Swap by swap: a nanobody against a Streptomyces CAP domain protein

A leucine in a surface loop sits amid the site this nanobody covers, with neighbours on either side offering their backbone for hydrogen bonds. It belongs to the target, a CAP domain-containing protein from Streptomyces. Every structure here is predicted, and every binding outcome is computed from those structures rather than measured.

The target sequence is: MQQSSPDEILALINAEREKAGCEPLTVDPRLAAAAQAHADDMAANGLTAHTGSDGSSDLARMEKAGYSPAGPSSENVSGPGHQSSKSHVDGWMASTRGHRAAILNCTYKQTGIGTNGEYAVELFAVQSR

The starting nanobody, numbered sequentially along its chain, is: QVQLVESGGGSVQAGGSLRLSCAASGRTVSKYMMAWFRQAPGKERENVAVIAAKGRITYYAESVKGRFTISRDNAKNTVYLQMNSLKPEDTAVYYCAAIVGPFDPDTNYVDFAYWGQGTQVTVSS

Here is the predicted structure of the unmutated complex.
Amino acid sequence: MQQSSPDEILALINAEREKAGCEPLTVDPRLAAAAQAHADDMAANGLTAHTGSDGSSDLARMEKAGYSPAGPSSENVSGPGHQSSKSHVDGWMASTRGHRAAILNCTYKQTGIGTNGEYAVELFAVQSR
Amino acid sequence: QVQLVESGGGSVQAGGSLRLSCAASGRTVSKYMMAWFRQAPGKERENVAVIAAKGRITYYAESVKGRFTISRDNAKNTVYLQMNSLKPEDTAVYYCAAIVGPFDPDTNYVDFAYWGQGTQVTVSS
Repeated sequence: MQQSSPDEILALINAEREKAGCEPLTVDPRLAAAAQAHADDMAANGLTAHTGSDGSSDLARMEKAGYSPAGPSSENVSGPGHQSSKSHVDGWMASTRGHRAAILNCTYKQTGIGTNGEYAVELFAVQSR
Repeated sequence: QVQLVESGGGSVQAGGSLRLSCAASGRTVSKYMMAWFRQAPGKERENVAVIAAKGRITYYAESVKGRFTISRDNAKNTVYLQMNSLKPEDTAVYYCAAIVGPFDPDTNYVDFAYWGQGTQVTVSS
């Protein structure tokens, strides 16, 4: 069966960034943990949103994982209707709501990605304090 | 491929109650978040309530919190809005939506959604 994976999503995201002239993102394990926790929360509840079931923001989840963004940060989320890594990335790239803009923001340097079934989360940041 | 049909609207005196229903056809909506929005004359459409696909997590606009309850019955492919203690300011066309893309409650923005045609709710003083 085809499944989404964080490594495959990263490769696809970095390919899109290369086309735009951005440096590749590198994984921070704290961002990955925060992203995976939110993907799990979304899948458990059938929730496709930046606000977690506990009311937490993306920033609060990063802070809980020990990552304190020193600059801009953002989050892309994806939910039902995406059954592959490519489908998640294509959906984000087609969006006009800022998902594409986050991927193509060359100032981001670090990322973390989580997947659970049809749900995916990607966090973007410059660096941690 | 999803058709949403609202029902249960009508006229009621302030303090009264109504229950709206939203029946989905053409495809099950059990994996999507569902929402109610409303639009009063001369105003922008605003989110009233949202319910997660599995039915445990809800969000309500502050203006309706404590008075309105969203619920869903996935076996019947139906979403409900129980409206109690109605006020004249609740007068609006109420729309059901199946939210396909991400929802942001802070901005009332939906990236992808299927919308019903709406049902009128009128609350007289």

That leucine is target Leu47, and the binder rests against it with Met33 of CDR1 and Ala52 of CDR2 (the CDRs are its three binding loops). Binder Lys54, Ala53 and Phe103 pair backbone to backbone with target Asn45, Gly46 and Thr48, respectively. Each round makes swaps in the baseline, meaning the best binder so far.

Round 1 makes Ala53→Glu and Arg56→Lys in CDR2, and the variant is predicted to bind far more loosely than the baseline. Binder Ala53 lies against target Gly46 while bonding to its backbone, whereas binder Arg56 only grazes target Asn45. The variant cannot be placed reliably on the target, so there are no new contacts to read. A carboxylate may be unwelcome beside that backbone pairing, but the swaps are not separated. The baseline stays.

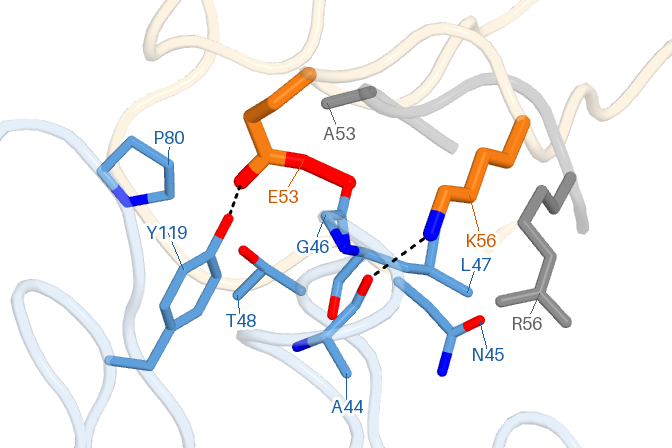
Ala53→Glu and Arg56→Lys near target Asn45, Gly46 and Tyr119, with old side chains gray, new ones orange and target residues blue. Throughout, dashed lines are the polar contacts of just the one model drawn; the text counts only contacts that most of the models share.

In round 2, the CDR3 swaps Val100→Leu, Phe103→Leu, Asp104→Ser and Thr107→Ile are predicted to weaken binding greatly. Of the original residues, only Phe103 has a firm contact, its backbone bond to target Thr48. Leucine could make the same bond in principle, yet no convincing complex emerges. The contacts do not explain this, though a change in loop shape might. None of the swaps is kept.

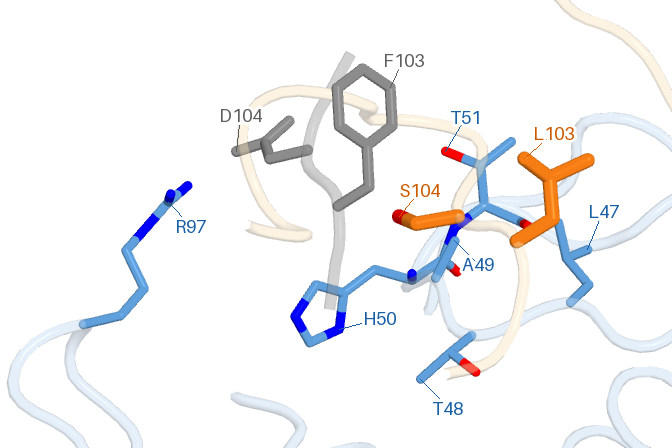
Phe103→Leu and Asp104→Ser, overlaid on the baseline pose beside target Thr48, Ala49, His50 and Thr51.

Round 3 compares Lys31→Gly, Phe103→Gln, Asp104→Phe and Asp111→Glu with the baseline, and the computed outcome is strongly negative for binding. In CDR1, Lys31 lies against target Pro80 and forms a salt bridge with target Glu118. Glycine can supply neither the hydrocarbon stem nor the charge. That is a plausible cost, but the three CDR3 swaps could also be why the variant's position becomes uncertain. The starting design remains the baseline.

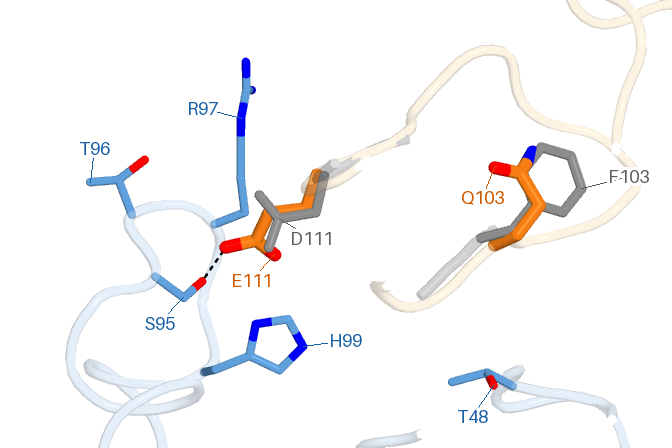
Asp111→Glu and Phe103→Gln with target Thr48, Ser95, Arg97 and His99.

With Pro102→Glu and Phe103→Trp installed in CDR3 in round 4, the nanobody is expected to be a better binder. Binder Pro102 sits against target Val77 and His99, but its ring cannot form hydrogen bonds. Glutamate keeps the Val77 contact, also leans on target Thr48, and hydrogen-bonds to target His50 and His99. Binder Trp103 preserves the backbone bond to Thr48. Histidines are good partners for a carboxylate, so glutamate is the likelier source of the gain, although tryptophan may contribute. Both swaps enter the baseline.

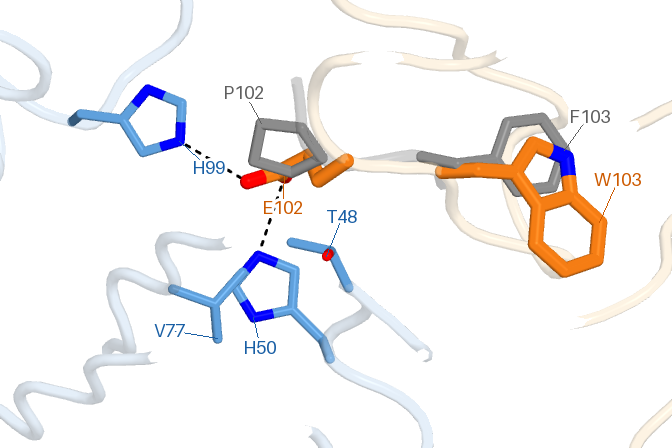
Pro102→Glu and Phe103→Trp with target Thr48, His50, Val77 and His99.

Round 5 brings Met33→Ala, Arg56→Gln, Glu102→Asn and Tyr109→Gln, and predicted binding is much looser. All four positions are in use in the baseline: Met33 covers target Leu47 and Thr48, Arg56 now bonds to the backbone of target Ala44, Glu102 holds the histidines, and Tyr109 in CDR3 touches and hydrogen-bonds to target Arg97. Every replacement is shorter, so several contacts may fall out of reach together. No dependable placement results, and the swaps are dropped.

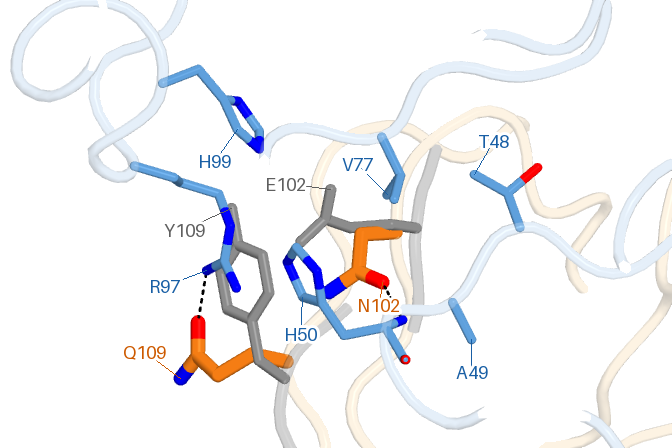
Glu102→Asn and Tyr109→Gln with target His50, Val77, Arg97 and His99.

In round 6, the calculation has Met33→Phe and Asp104→Ser weakening binding sharply. Binder Asp104 only brushes target His50 and Thr51 at this stage, while binder Met33 fits against target Leu47 and Thr48. A rigid ring may not fit where flexible methionine does. However, Asp104→Ser also appears in round 2, and with no trustworthy complex to inspect, either swap could be responsible. The baseline is unchanged.

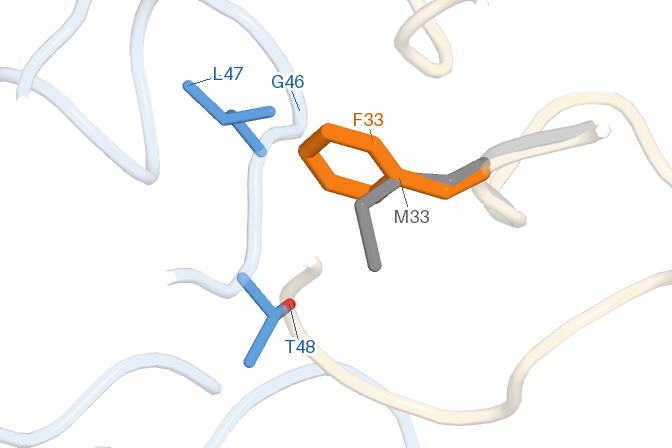
Met33→Phe, overlaid on the baseline pose beside target Gly46, Leu47 and Thr48.

Round 7 sets Ala53→Asp and Pro105→Thr against the baseline, with a heavily negative result for predicted binding. As in round 1, an acid replaces the alanine next to target Gly46 and the binder finds no clear position. Binder Pro105, meanwhile, rests on target Thr51 in the baseline, and because proline restricts the backbone, losing it may also loosen CDR3. Neither swap goes forward.

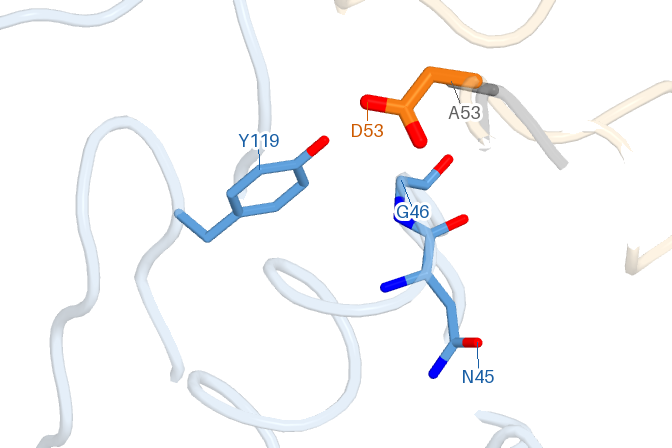
Ala53→Asp with target Asn45, Gly46 and Tyr119.

Carrying Met33→Asn, Ala53→Glu, Arg56→Val and Tyr109→Trp, the round 8 variant is expected to be a far poorer binder. Asparagine offers a polar amide to the greasy target Leu47, valine cannot reproduce arginine's hydrogen bond to target Ala44, and binder position 53 is acidic again. These are inferences from the old contacts, since the new complex is too uncertain to read. The round 4 design stands.

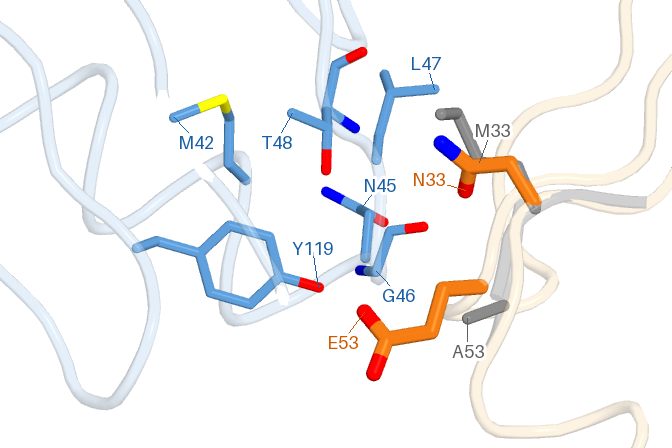
Met33→Asn and Ala53→Glu, overlaid on the baseline pose near target Gly46, Leu47, Thr48 and Tyr119.

Round 9 makes Thr107→Ser and Ala113→Ser in CDR3, and the variant is predicted to bind more tightly. Neither position has a consistent target contact before or after, so direct contacts do not explain the gain. An effect on loop shape is possible: in the resulting model, binder Asp104 lies against target Ala49 and His50, and hydrogen-bonds to the backbone of target His50 and Thr51 and to the Thr51 side chain. Both serines join the baseline.

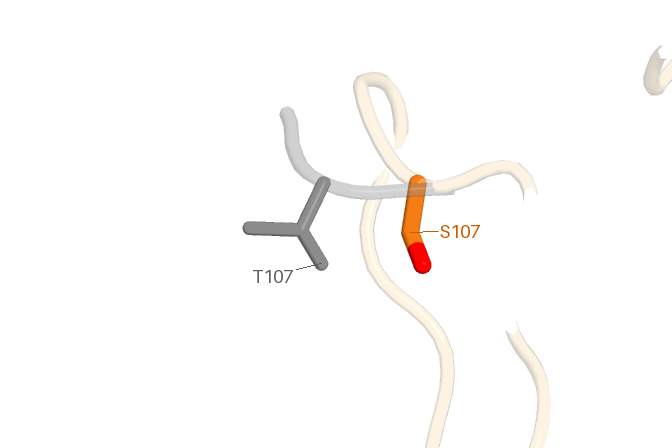
Thr107→Ser, with no target residue close enough to be drawn.

In round 10, Ala53→Arg, Tyr59→Phe, Asp104→Asn and Pro105→Ala are predicted to weaken binding. Binder Arg53 keeps the pairing with target Gly46 and adds a hydrogen bond to target Tyr119, so bulk alone seems an unlikely explanation for the earlier results with acids here. Phe59 in CDR2 settles against target Leu47, Thr51 and Gly52, binder Ala105 gains a backbone hydrogen bond to Thr51, and binder Lys54 and Trp103 add contacts too.

Against this, binder Asn104 loses the aspartate's hydrogen bonds and touches only target His50, while binder Lys31 lets go of target Pro80 and Glu118. Those losses apparently outweigh the additions, a reminder that new contacts need not mean a better interface. The baseline is retained.

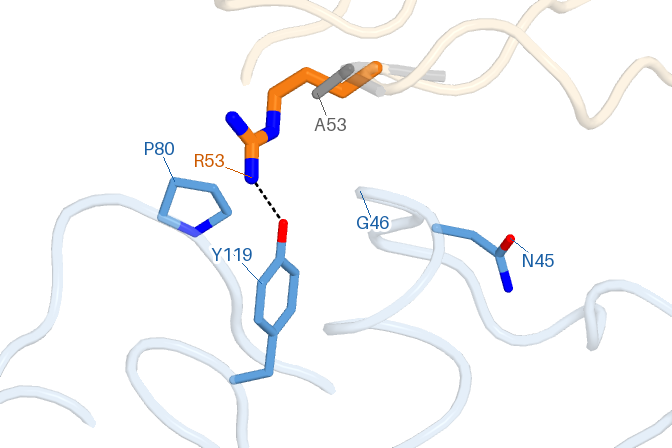
Ala53→Arg with target Asn45, Gly46, Pro80 and Tyr119.

Round 11 compares Ile57→Val, Val100→Met, Tyr109→Thr and Phe112→Asp with the baseline, and the computed outcome is positive for binding. In CDR2, Val57 meets target Asn45 and Ser53 just as isoleucine does. In CDR3, Met100 still only skims target Pro80, Thr109 largely gives up the contact with target Arg97, and position 112 has no steady partner either way. Elsewhere, binder Tyr59 comes to rest against target Leu47. That extra hydrophobic contact may help, but no single swap can take the credit. All four are carried forward.

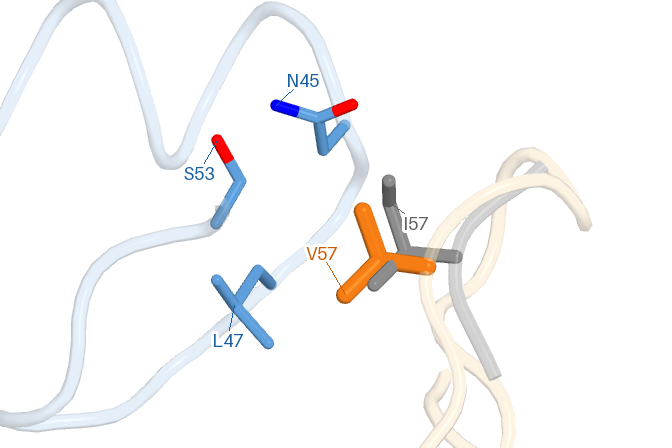
Ile57→Val with target Asn45, Leu47 and Ser53.

With Tyr59→Ile and Asp104→Glu installed in round 12, the nanobody is expected to be a poorer binder. Glutamate reproduces the aspartate's contacts with target Ala49, His50 and Thr51, whereas isoleucine loses the tyrosine's contact with target Leu47. The missing ring is therefore the more visible cause, although the longer acid could carry a cost of its own. Both swaps are set aside.

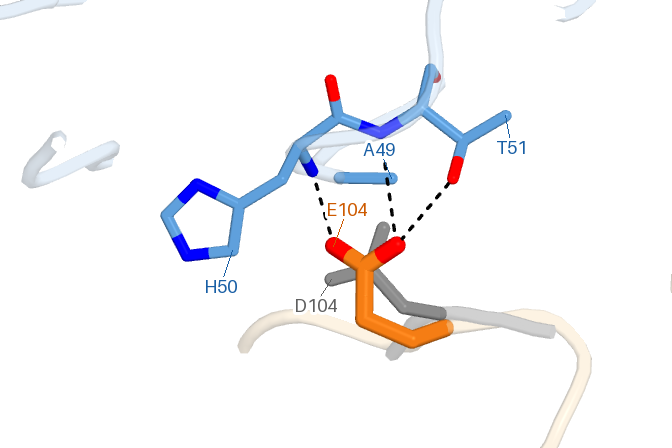
Asp104→Glu with target Ala49, His50 and Thr51.

Round 13 introduces Ala52→Asn and Glu102→His, and modelled binding is far looser. Binder Ala52 presents just a methyl group to target Leu47, and asparagine is both larger and polar. Histidine at binder position 102 removes the carboxylate that engages target His50 and His99. Either change might explain why no reliable complex forms, and the baseline stays.

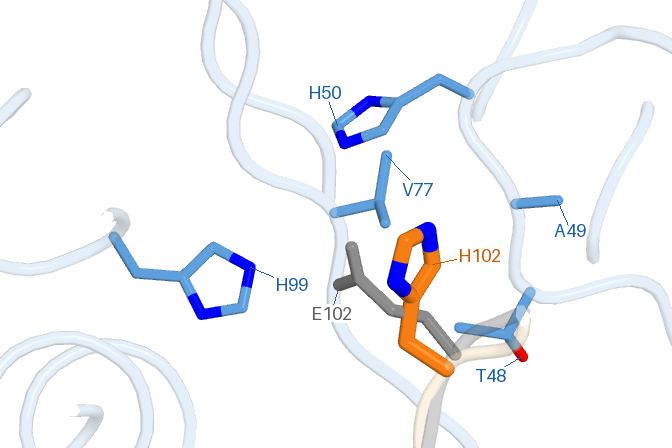
Glu102→His with target Thr48, His50, Val77 and His99.

In round 14, Glu102→Pro and Thr109→Ile are predicted to weaken binding. The restored proline still touches target Thr48 and Val77, but the hydrogen bonds to the histidines disappear, as does the bond from binder Arg56 to target Ala44. Binder position 109 only grazes target Arg97 with either side chain. Read alongside round 4, this suggests that filling the space at 102 is worth less than also pairing with the histidines. Neither swap is adopted.

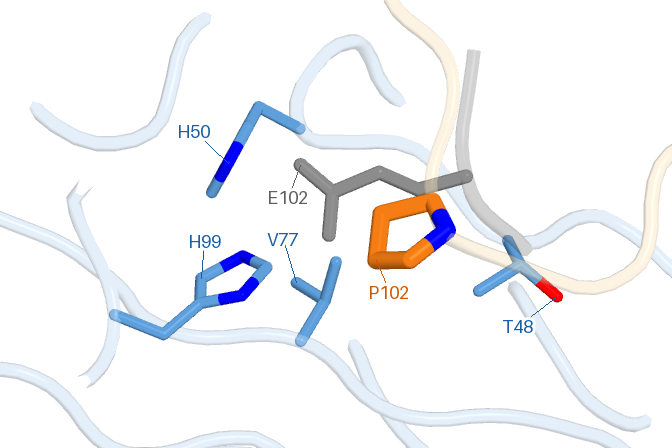
Glu102→Pro with target Thr48, His50, Val77 and His99.

Round 15 sets Ala52→Trp and Ala53→Thr against the baseline, and the computed effect on binding is severely negative. The two alanines let CDR2 lie close against target Gly46 and Leu47. A bulky indole beside a branched threonine could push the backbones apart, though the variant has no credible placement in which to check this. The swaps are discarded.

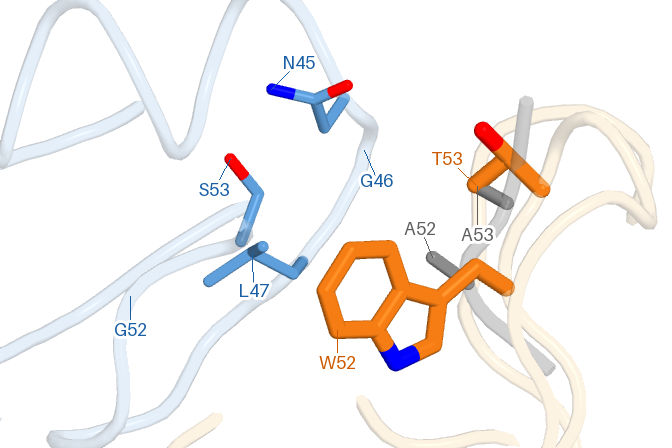
Ala52→Trp and Ala53→Thr with target Asn45, Gly46 and Leu47.

The best design overall is the one from round 11, which is predicted to bind far better than the start and has a confidently modelled interface. It carries Ile57→Val, Val100→Met, Pro102→Glu, Phe103→Trp, Thr107→Ser, Tyr109→Thr, Phe112→Asp and Ala113→Ser.

Its sequence is: QVQLVESGGGSVQAGGSLRLSCAASGRTVSKYMMAWFRQAPGKERENVAVIAAKGRVTYYAESVKGRFTISRDNAKNTVYLQMNSLKPEDTAVYYCAAIMGEWDPDSNTVDDSYWGQGTQVTVSS

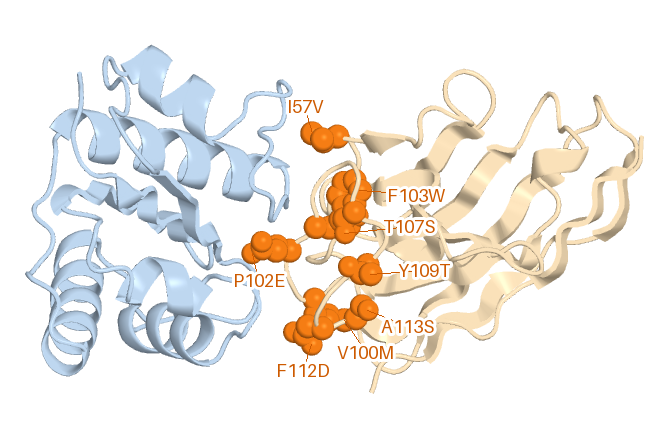
The whole final complex, with the target pale blue, the binder pale orange and side chains that differ from the start as orange spheres.

The predictions favor a binder that follows the target closely from Asn45 to Thr51, with binder positions 53, 54 and 103 pairing backbone to backbone. Around target Leu47, they favor a flexible hydrophobic methionine at binder position 33, a small alanine at 52 and an aromatic ring at 59. In CDR3, they favor glutamate at 102 for target His50 and His99, a carboxylate at 104 for the target backbone at His50 and Thr51, and proline at 105. Binder Lys31 supplies a positive partner for target Glu118.

The changes to avoid, on these predictions, are acids at binder position 53, larger residues at 52, replacements for Met33, and loss of the ring at 59 or the charges at 31, 102 and 104. Because every swap comes with at least one other, each preference is an inference, best supported where several rounds and the modelled contacts agree, as they do for the glutamate facing the target's histidines.